Biochemist: The target is BolA-like protein 2, with this sequence: MELSSDYLREKLQRGLEAEHVEVEDTTLNRCATSFRVLVVSAKFEGKPLLQRHRLVNECLAEELPHIHAFEQKTLTPEQWTRERRK

The starting minibinder is: SELEDLKEEYEDKVVNLFLRYERYFTDDLFEEYAERIKKAKSEKEMRKILMEFEKLLEEVARNN

Folding the sequences together gives this model.
Amino acid sequence: MELSSDYLREKLQRGLEAEHVEVEDTTLNRCATSFRVLVVSAKFEGKPLLQRHRLVNECLAEELPHIHAFEQKTLTPEQWTRERRK
Amino acid sequence: SELEDLKEEYEDKVVNLFLRYERYFTDDLFEEYAERIKKAKSEKEMRKILMEFEKLLEEVARNN
């Protein structure tokens, strides 16, 4: 399975109807494939942090077994607006 | 505040770490450590909590 930042970003955008997605390839030299993602979606509204992260994991269920390190930040649109003002 | 921003960052670290090992634990374990982060008064304390959590999760995973 070939995993790229663009592939992950597009899948997250589509699967979570995300208004904003950032994907960073954090793979270190000679290390297993790693990514960090930021996902902004209205689907996270009213959900506690653990459930928001589970939605992302469910969206990427086929990909996650092939990713060594996966870090995520899950924001509602309101949280993203507030975060950008910092 | 800067402390509250750090708490959000460390809560993200706790949930990401927990989800790697969730098949061995209930959500109660996550809630316990997330609450300890919320009550922390410094980043040093938050790092100590996170290190303790990581060690616990790795030890249980190693034994299964």

All the structures and binding effects discussed here are computed predictions, and none is measured.

Is E8A a neutral change as far as binding goes?

Structural biologist: Yes, it is predicted to be about neutral. Binder Glu8, in helix 1, sits near the like-charged target Glu83, while alanine makes no lasting contact. Removing that possible repulsion brings no evident gain, so the starting design remains the parent, the one the next step builds on.

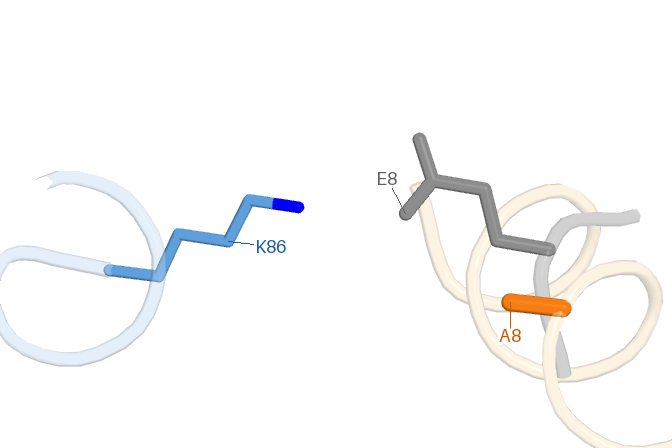
E8A near target Lys86, with the old side chain in gray, the new one in orange and the target's residues in blue. Throughout, dashed lines are the polar contacts of just the one model drawn; the text goes by what most predictions agree on, which may be fewer bonds.

Biochemist: Could D5L with D27A cost the binder some of its grip?

Structural biologist: Yes, the predicted grip loosens greatly. Binder Asp5 in helix 1 forms a salt bridge with target Lys86, and binder Asp27 in helix 2 pairs with target Arg54 while resting on Leu50. Neither replacement carries a charge, and the variant has no reliable placement. Either loss could be responsible. The parent stays.

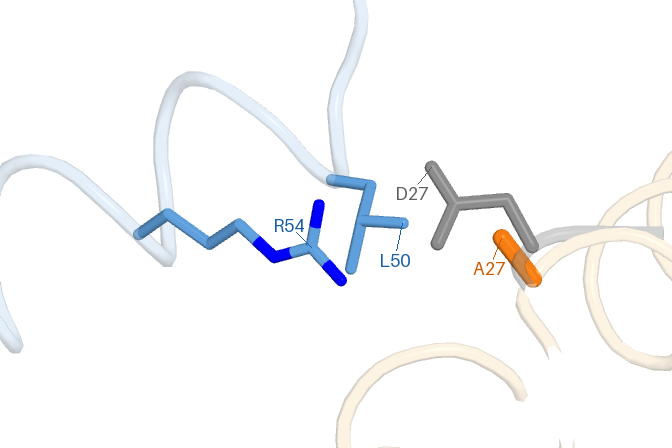
D27A beside target Leu50 and Arg54.

Biochemist: Describe the change in predicted affinity resulting from V15E.

Structural biologist: Predicted affinity falls steeply. Binder Val15, in helix 1, nestles against target Leu49, Leu50 and His53. With glutamate, no convincing complex forms, probably because burying a polar group on this greasy patch is costly. Valine stays.

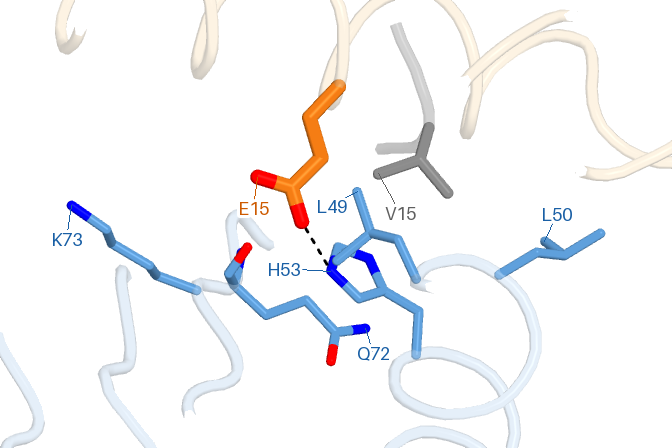
V15E among target Leu49, Leu50, His53, Gln72 and Lys73.

Biochemist: How's binding affected by L19H?

Structural biologist: Negatively, in the prediction. Binder Leu19, a helical turn beyond Val15, lies against target Leu50 and His53. Histidine keeps only the His53 contact, which suggests that the nonpolar packing between the leucines matters. The mutation is dropped.

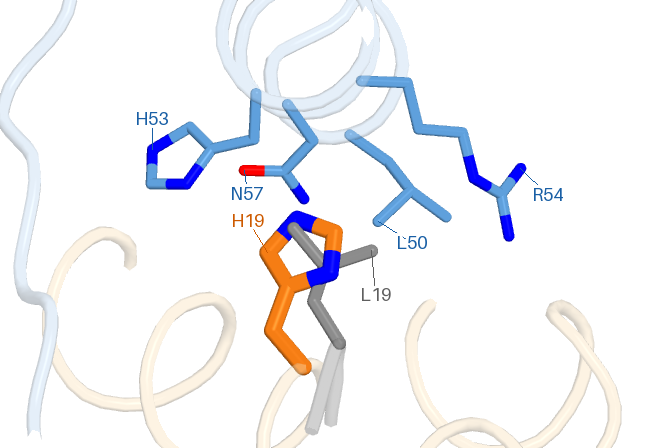
L19H with target Leu50, His53, Arg54 and Asn57.

Biochemist: Does the L19Y variant lose affinity for the target?

Structural biologist: Yes, much of the predicted affinity is lost. Where leucine fits against target Leu50 and His53, tyrosine yields no dependable binding mode. Its rigid ring and hydroxyl may suit the space poorly. Leucine stays.

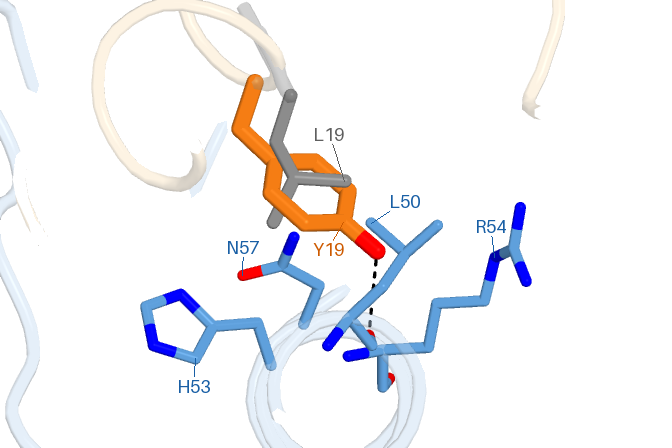
L19Y with target Leu50, His53, Arg54 and Asn57.

Biochemist: Is E8P with F30D a neutral change?

Structural biologist: No, it's predicted to be highly detrimental, and the binder can't be placed with confidence. Binder Phe30, in helix 2, covers target Leu50, a job ill suited to charged aspartate. Proline removes the binder's charge near target Glu83 but may distort helix 1. The effects can't be separated, and neither mutation is kept.

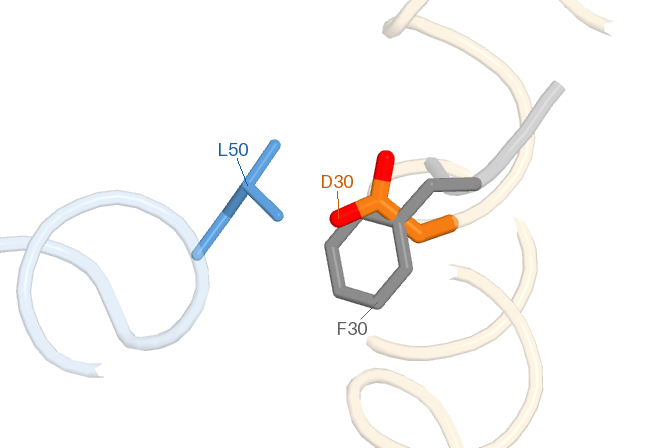
F30D beside target Leu50.

Biochemist: Could V15I with F53G cost the binder some grip?

Structural biologist: Yes, the modelled grip loosens sharply, leaving no clear docking position. Isoleucine may crowd valine's place against target Leu49, Leu50 and His53. Binder Phe53, in helix 3, has no persistent target contact, but glycine there could destabilize the fold. Both are dropped, with no verdict on isoleucine alone.

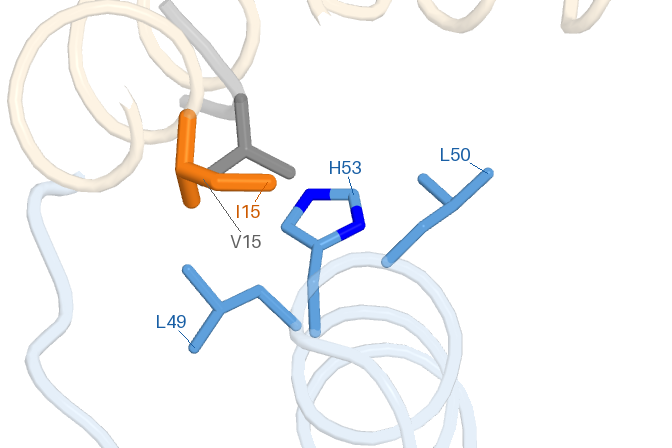
V15I against target Leu49, Leu50 and His53.

Biochemist: Describe the change in predicted affinity from D12T.

Structural biologist: Predicted affinity rises substantially. Binder Asp12, in helix 1, only grazes target Leu49, His53 and Lys73, and threonine just brushes Leu49 and Gln72. Those contacts don't explain the gain, though an uncharged side chain may be easier to accommodate beside the nonpolar patch. This variant becomes the parent.

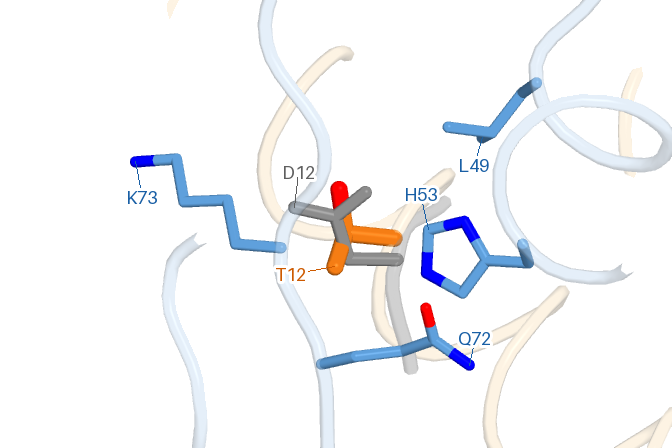
D12T near target Leu49, His53, Gln72 and Lys73.

Biochemist: How's binding affected by D5Q with V15H?

Structural biologist: Very negatively, by the prediction, which finds no trustworthy arrangement. Glutamine lacks the charge that pairs binder Asp5 with target Lys86. Histidine is bulkier and more polar than the valine lying against target Leu49, Leu50 and His53. Either could hurt, and the parent is unchanged.

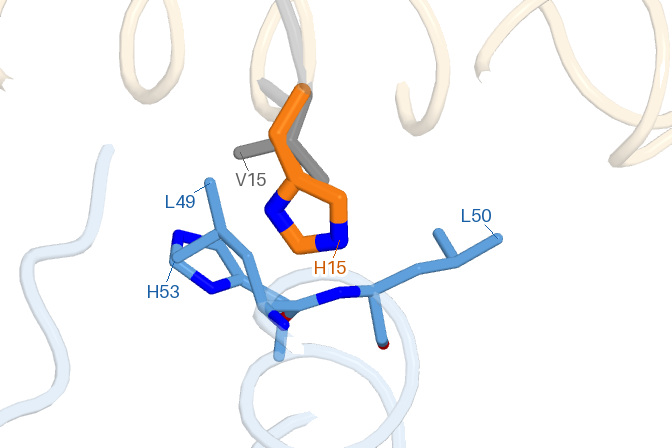
V15H, laid onto the earlier design's pose, with target Leu49, Leu50 and His53.

Biochemist: Does the variant with E22Q and D27L lose affinity?

Structural biologist: Yes, the predicted loss is large, and the binding geometry becomes uncertain. Binder Glu22 and Asp27 reach target Arg54 from helices 1 and 2, and this step neutralizes both. Leucine might still cover target Leu50, but it can't replace a salt bridge. The acids stay.

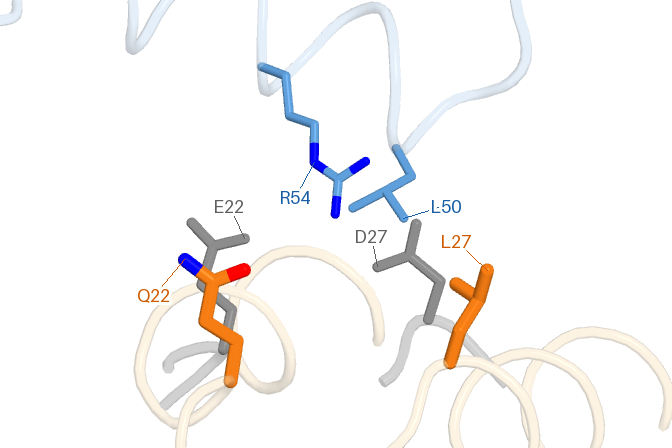
D27L and E22Q beside target Leu50 and Arg54.

Biochemist: Is E11M with E22K neutral for binding?

Structural biologist: No, it's computed to be strongly detrimental, with no credible complex. Binder Glu11, in helix 1, only skims target Leu49, whereas binder Glu22 pairs with target Arg54. Lysine could turn that attraction into repulsion, although methionine may contribute too. Neither is carried forward.

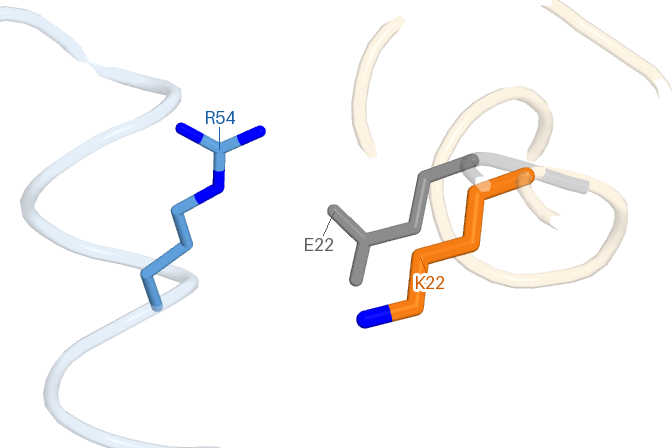
E22K beside target Arg54.

Biochemist: Could Y10W with F30Y cost the binder some of its hold?

Structural biologist: No, the predicted hold tightens. Binder position 10, in helix 1, makes no sustained target contact before or after, and binder Tyr30 rests on target Leu50 as phenylalanine does. Elsewhere, binder Glu8 trades a salt bridge with target Arg82 for one with Arg52 and gains a hydrogen bond to target Gln79. A subtle repositioning may be helping, but neither mutation can be credited alone. Both enter the parent.

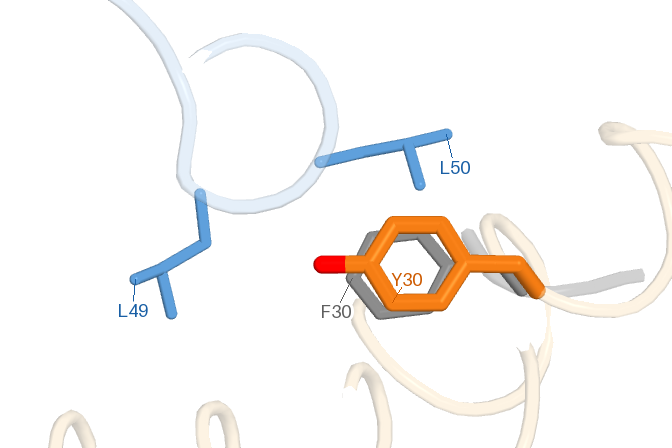
F30Y beside target Leu49 and Leu50.

Biochemist: Describe what V15Q with D27Y does to predicted affinity.

Structural biologist: Predicted affinity falls a long way, and no reliable placement remains. Glutamine puts a polar amide where binder Val15 meets target Leu50 and His53. Tyrosine adds bulk by target Leu50 and removes the charge facing Arg54. Both are plausible causes, and the parent stays.

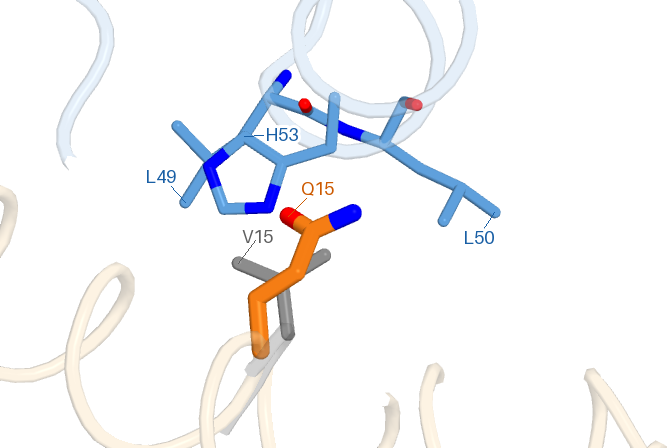
V15Q against target Leu49, Leu50 and His53.

Biochemist: How's binding affected by L19Y with Y30V?

Structural biologist: Predicted binding suffers badly, with no well-defined complex. Binder Leu19 and Tyr30 both contact target Leu50, and the leucine also meets target His53. L19Y alone is very damaging in an earlier parent, so it may suffice here, leaving valine's effect unknown. Both are discarded.

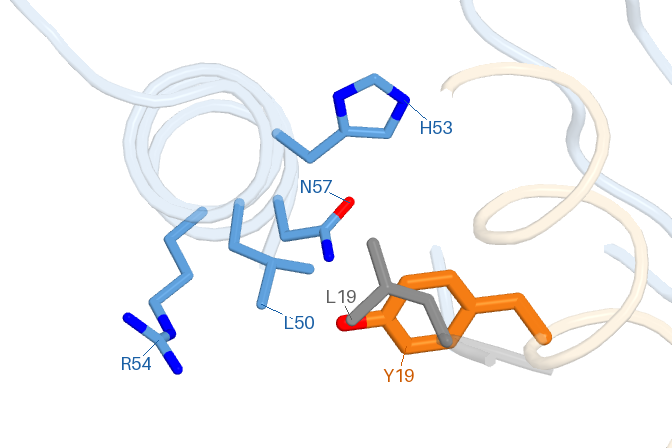
L19Y near target Leu50, His53, Arg54 and Asn57.

Biochemist: Does the variant with F25L and E35N lose affinity?

Structural biologist: No, it gains predicted affinity. Binder position 25 lies in a loop and position 35 in helix 2, and neither steadily touches the target before or after. Binder Glu11 now settles against target Leu49, while binder Asp27 leaves target Leu50. The benefit seems indirect, and the contacts don't show which mutation supplies it. This is the new parent.

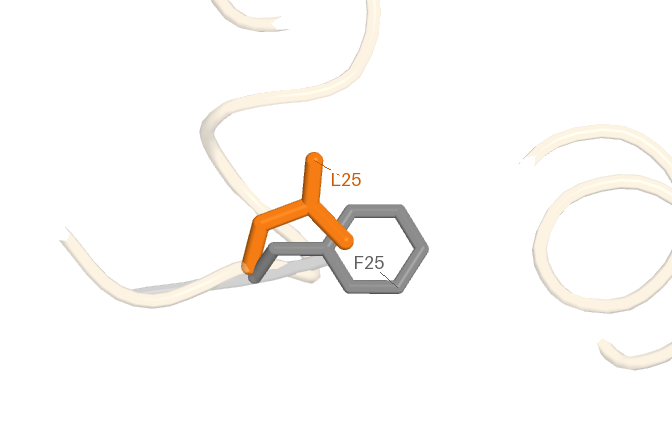
F25L, with no target residue close enough to be drawn.

Biochemist: Is L19N a neutral change?

Structural biologist: No, it's predicted to be very detrimental. Leucine's packing against target Leu50 and His53 gives way to glancing contacts with His53, Asn57 and Gln72. As with histidine and tyrosine, the likely lesson is that this spot favors leucine's shape and wholly nonpolar surface. Leucine is retained.

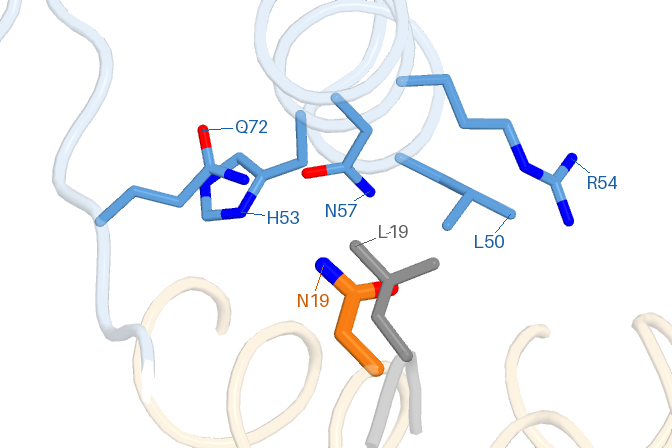
L19N among target Leu50, His53, Arg54, Asn57 and Gln72.

Biochemist: Could K39A cost the binder any grip?

Structural biologist: No, the expected grip stays about as before. Neither side chain at this helix 2 position engages the target consistently. The salt bridge from binder Asp5 to target Lys86 disappears, hinting that it is dispensable. With no clear gain, the parent stands.

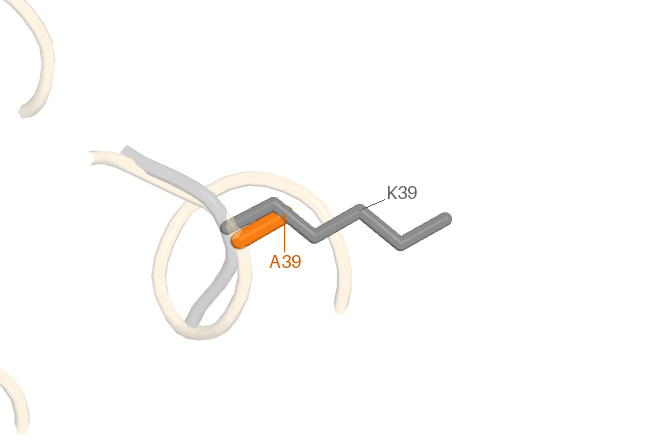
K39A, with no target residue near enough to be drawn.

Biochemist: Describe the change in predicted affinity from E8D with D27T.

Structural biologist: Predicted affinity falls. The shorter binder Asp8 keeps glutamate's contact with target Leu49 and hydrogen bond to Gln79, but loses the bridge to Arg52. Threonine gives up the bridge to target Arg54. Binder Glu9 also ends up near the like-charged target Glu83, and binder Asp5 parts from target Lys86. Poorer charge pairing overall is the likely cause, and neither mutation is kept.

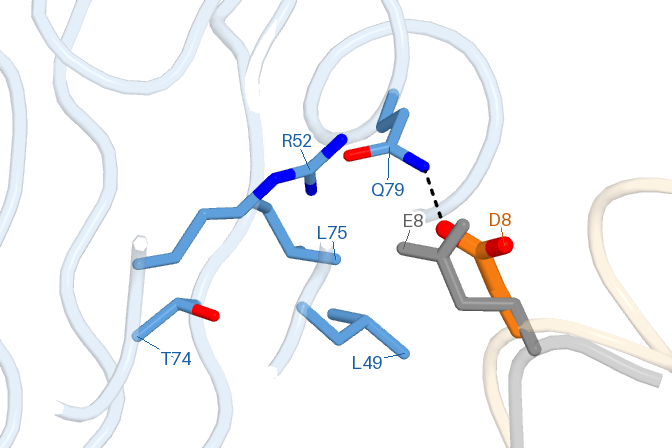
E8D with target Leu49, Arg52, Thr74, Leu75 and Gln79.

Biochemist: How's binding affected by E8W with N16H?

Structural biologist: Very negatively, as modelled. Binder Trp8 leans on target Leu49 and Lys73 but lacks glutamate's links to Arg52 and Gln79. Binder Asn16, in helix 1, contacts target Glu71 and hydrogen bonds to the backbone of Gln72, and histidine does neither. Binder Val15 regains contact with target Leu49, apparently too little to offset the polar losses. The parent stays.

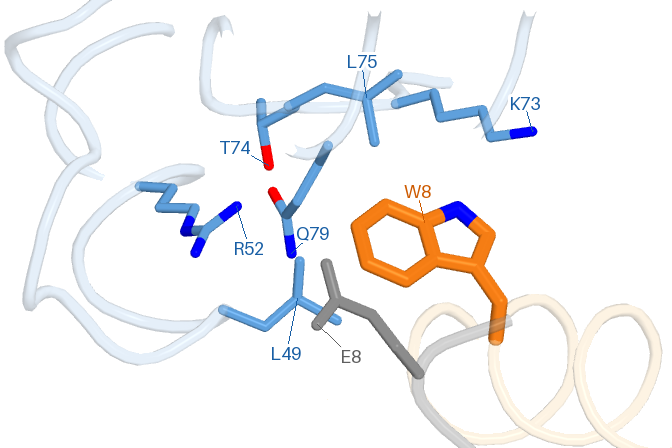
E8W with target Leu49, Arg52, Lys73, Thr74, Leu75 and Gln79.

Biochemist: Which design comes out best overall?

Structural biologist: The one carrying Y10W, D12T, F25L, F30Y and E35N. It is predicted to bind far better than the start, with a confidently modelled interface. Its sequence is: SELEDLKEEWETKVVNLFLRYERYLTDDLYEEYANRIKKAKSEKEMRKILMEFEKLLEEVARNN

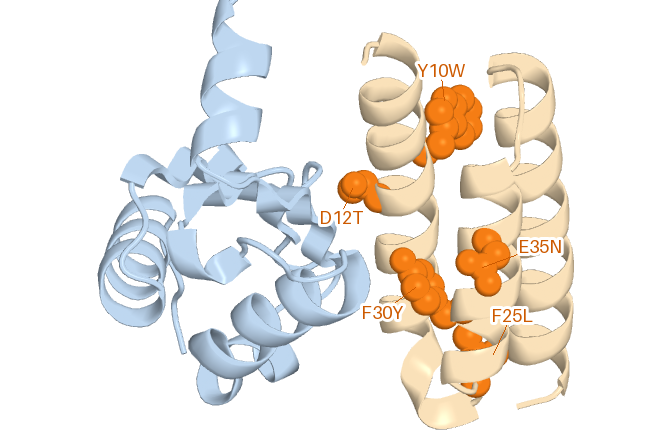
The whole final complex, with the target in pale blue, the binder in pale orange and side chains that differ from the start as orange spheres.

Biochemist: So what does this target want from a binder?

Structural biologist: The predictions favor a nonpolar center over target Leu50 and His53. Compact binder Val15 and aliphatic Leu19 meet both, while binder Phe18 and an aromatic ring at position 30 cover the target leucine. Beside that patch, they prefer threonine to aspartate at binder position 12.

Around the center, they favor matched polar groups: acids at binder positions 22 and 27 for target Arg54, and asparagine at 16 for the backbone of target Gln72. Binder Glu8, replaceable at the start, reaches target Arg52 and Gln79 in the best design. These preferences rest on paired mutations, so they are less certain individually.

The predictions argue against charged or polar replacements at binder position 15, rings or amides at 19, and stripping away the acids facing target Arg54. Proline or glycine in the helices and a charge at position 30 also look risky, while positions off the interface can still offer predicted gains.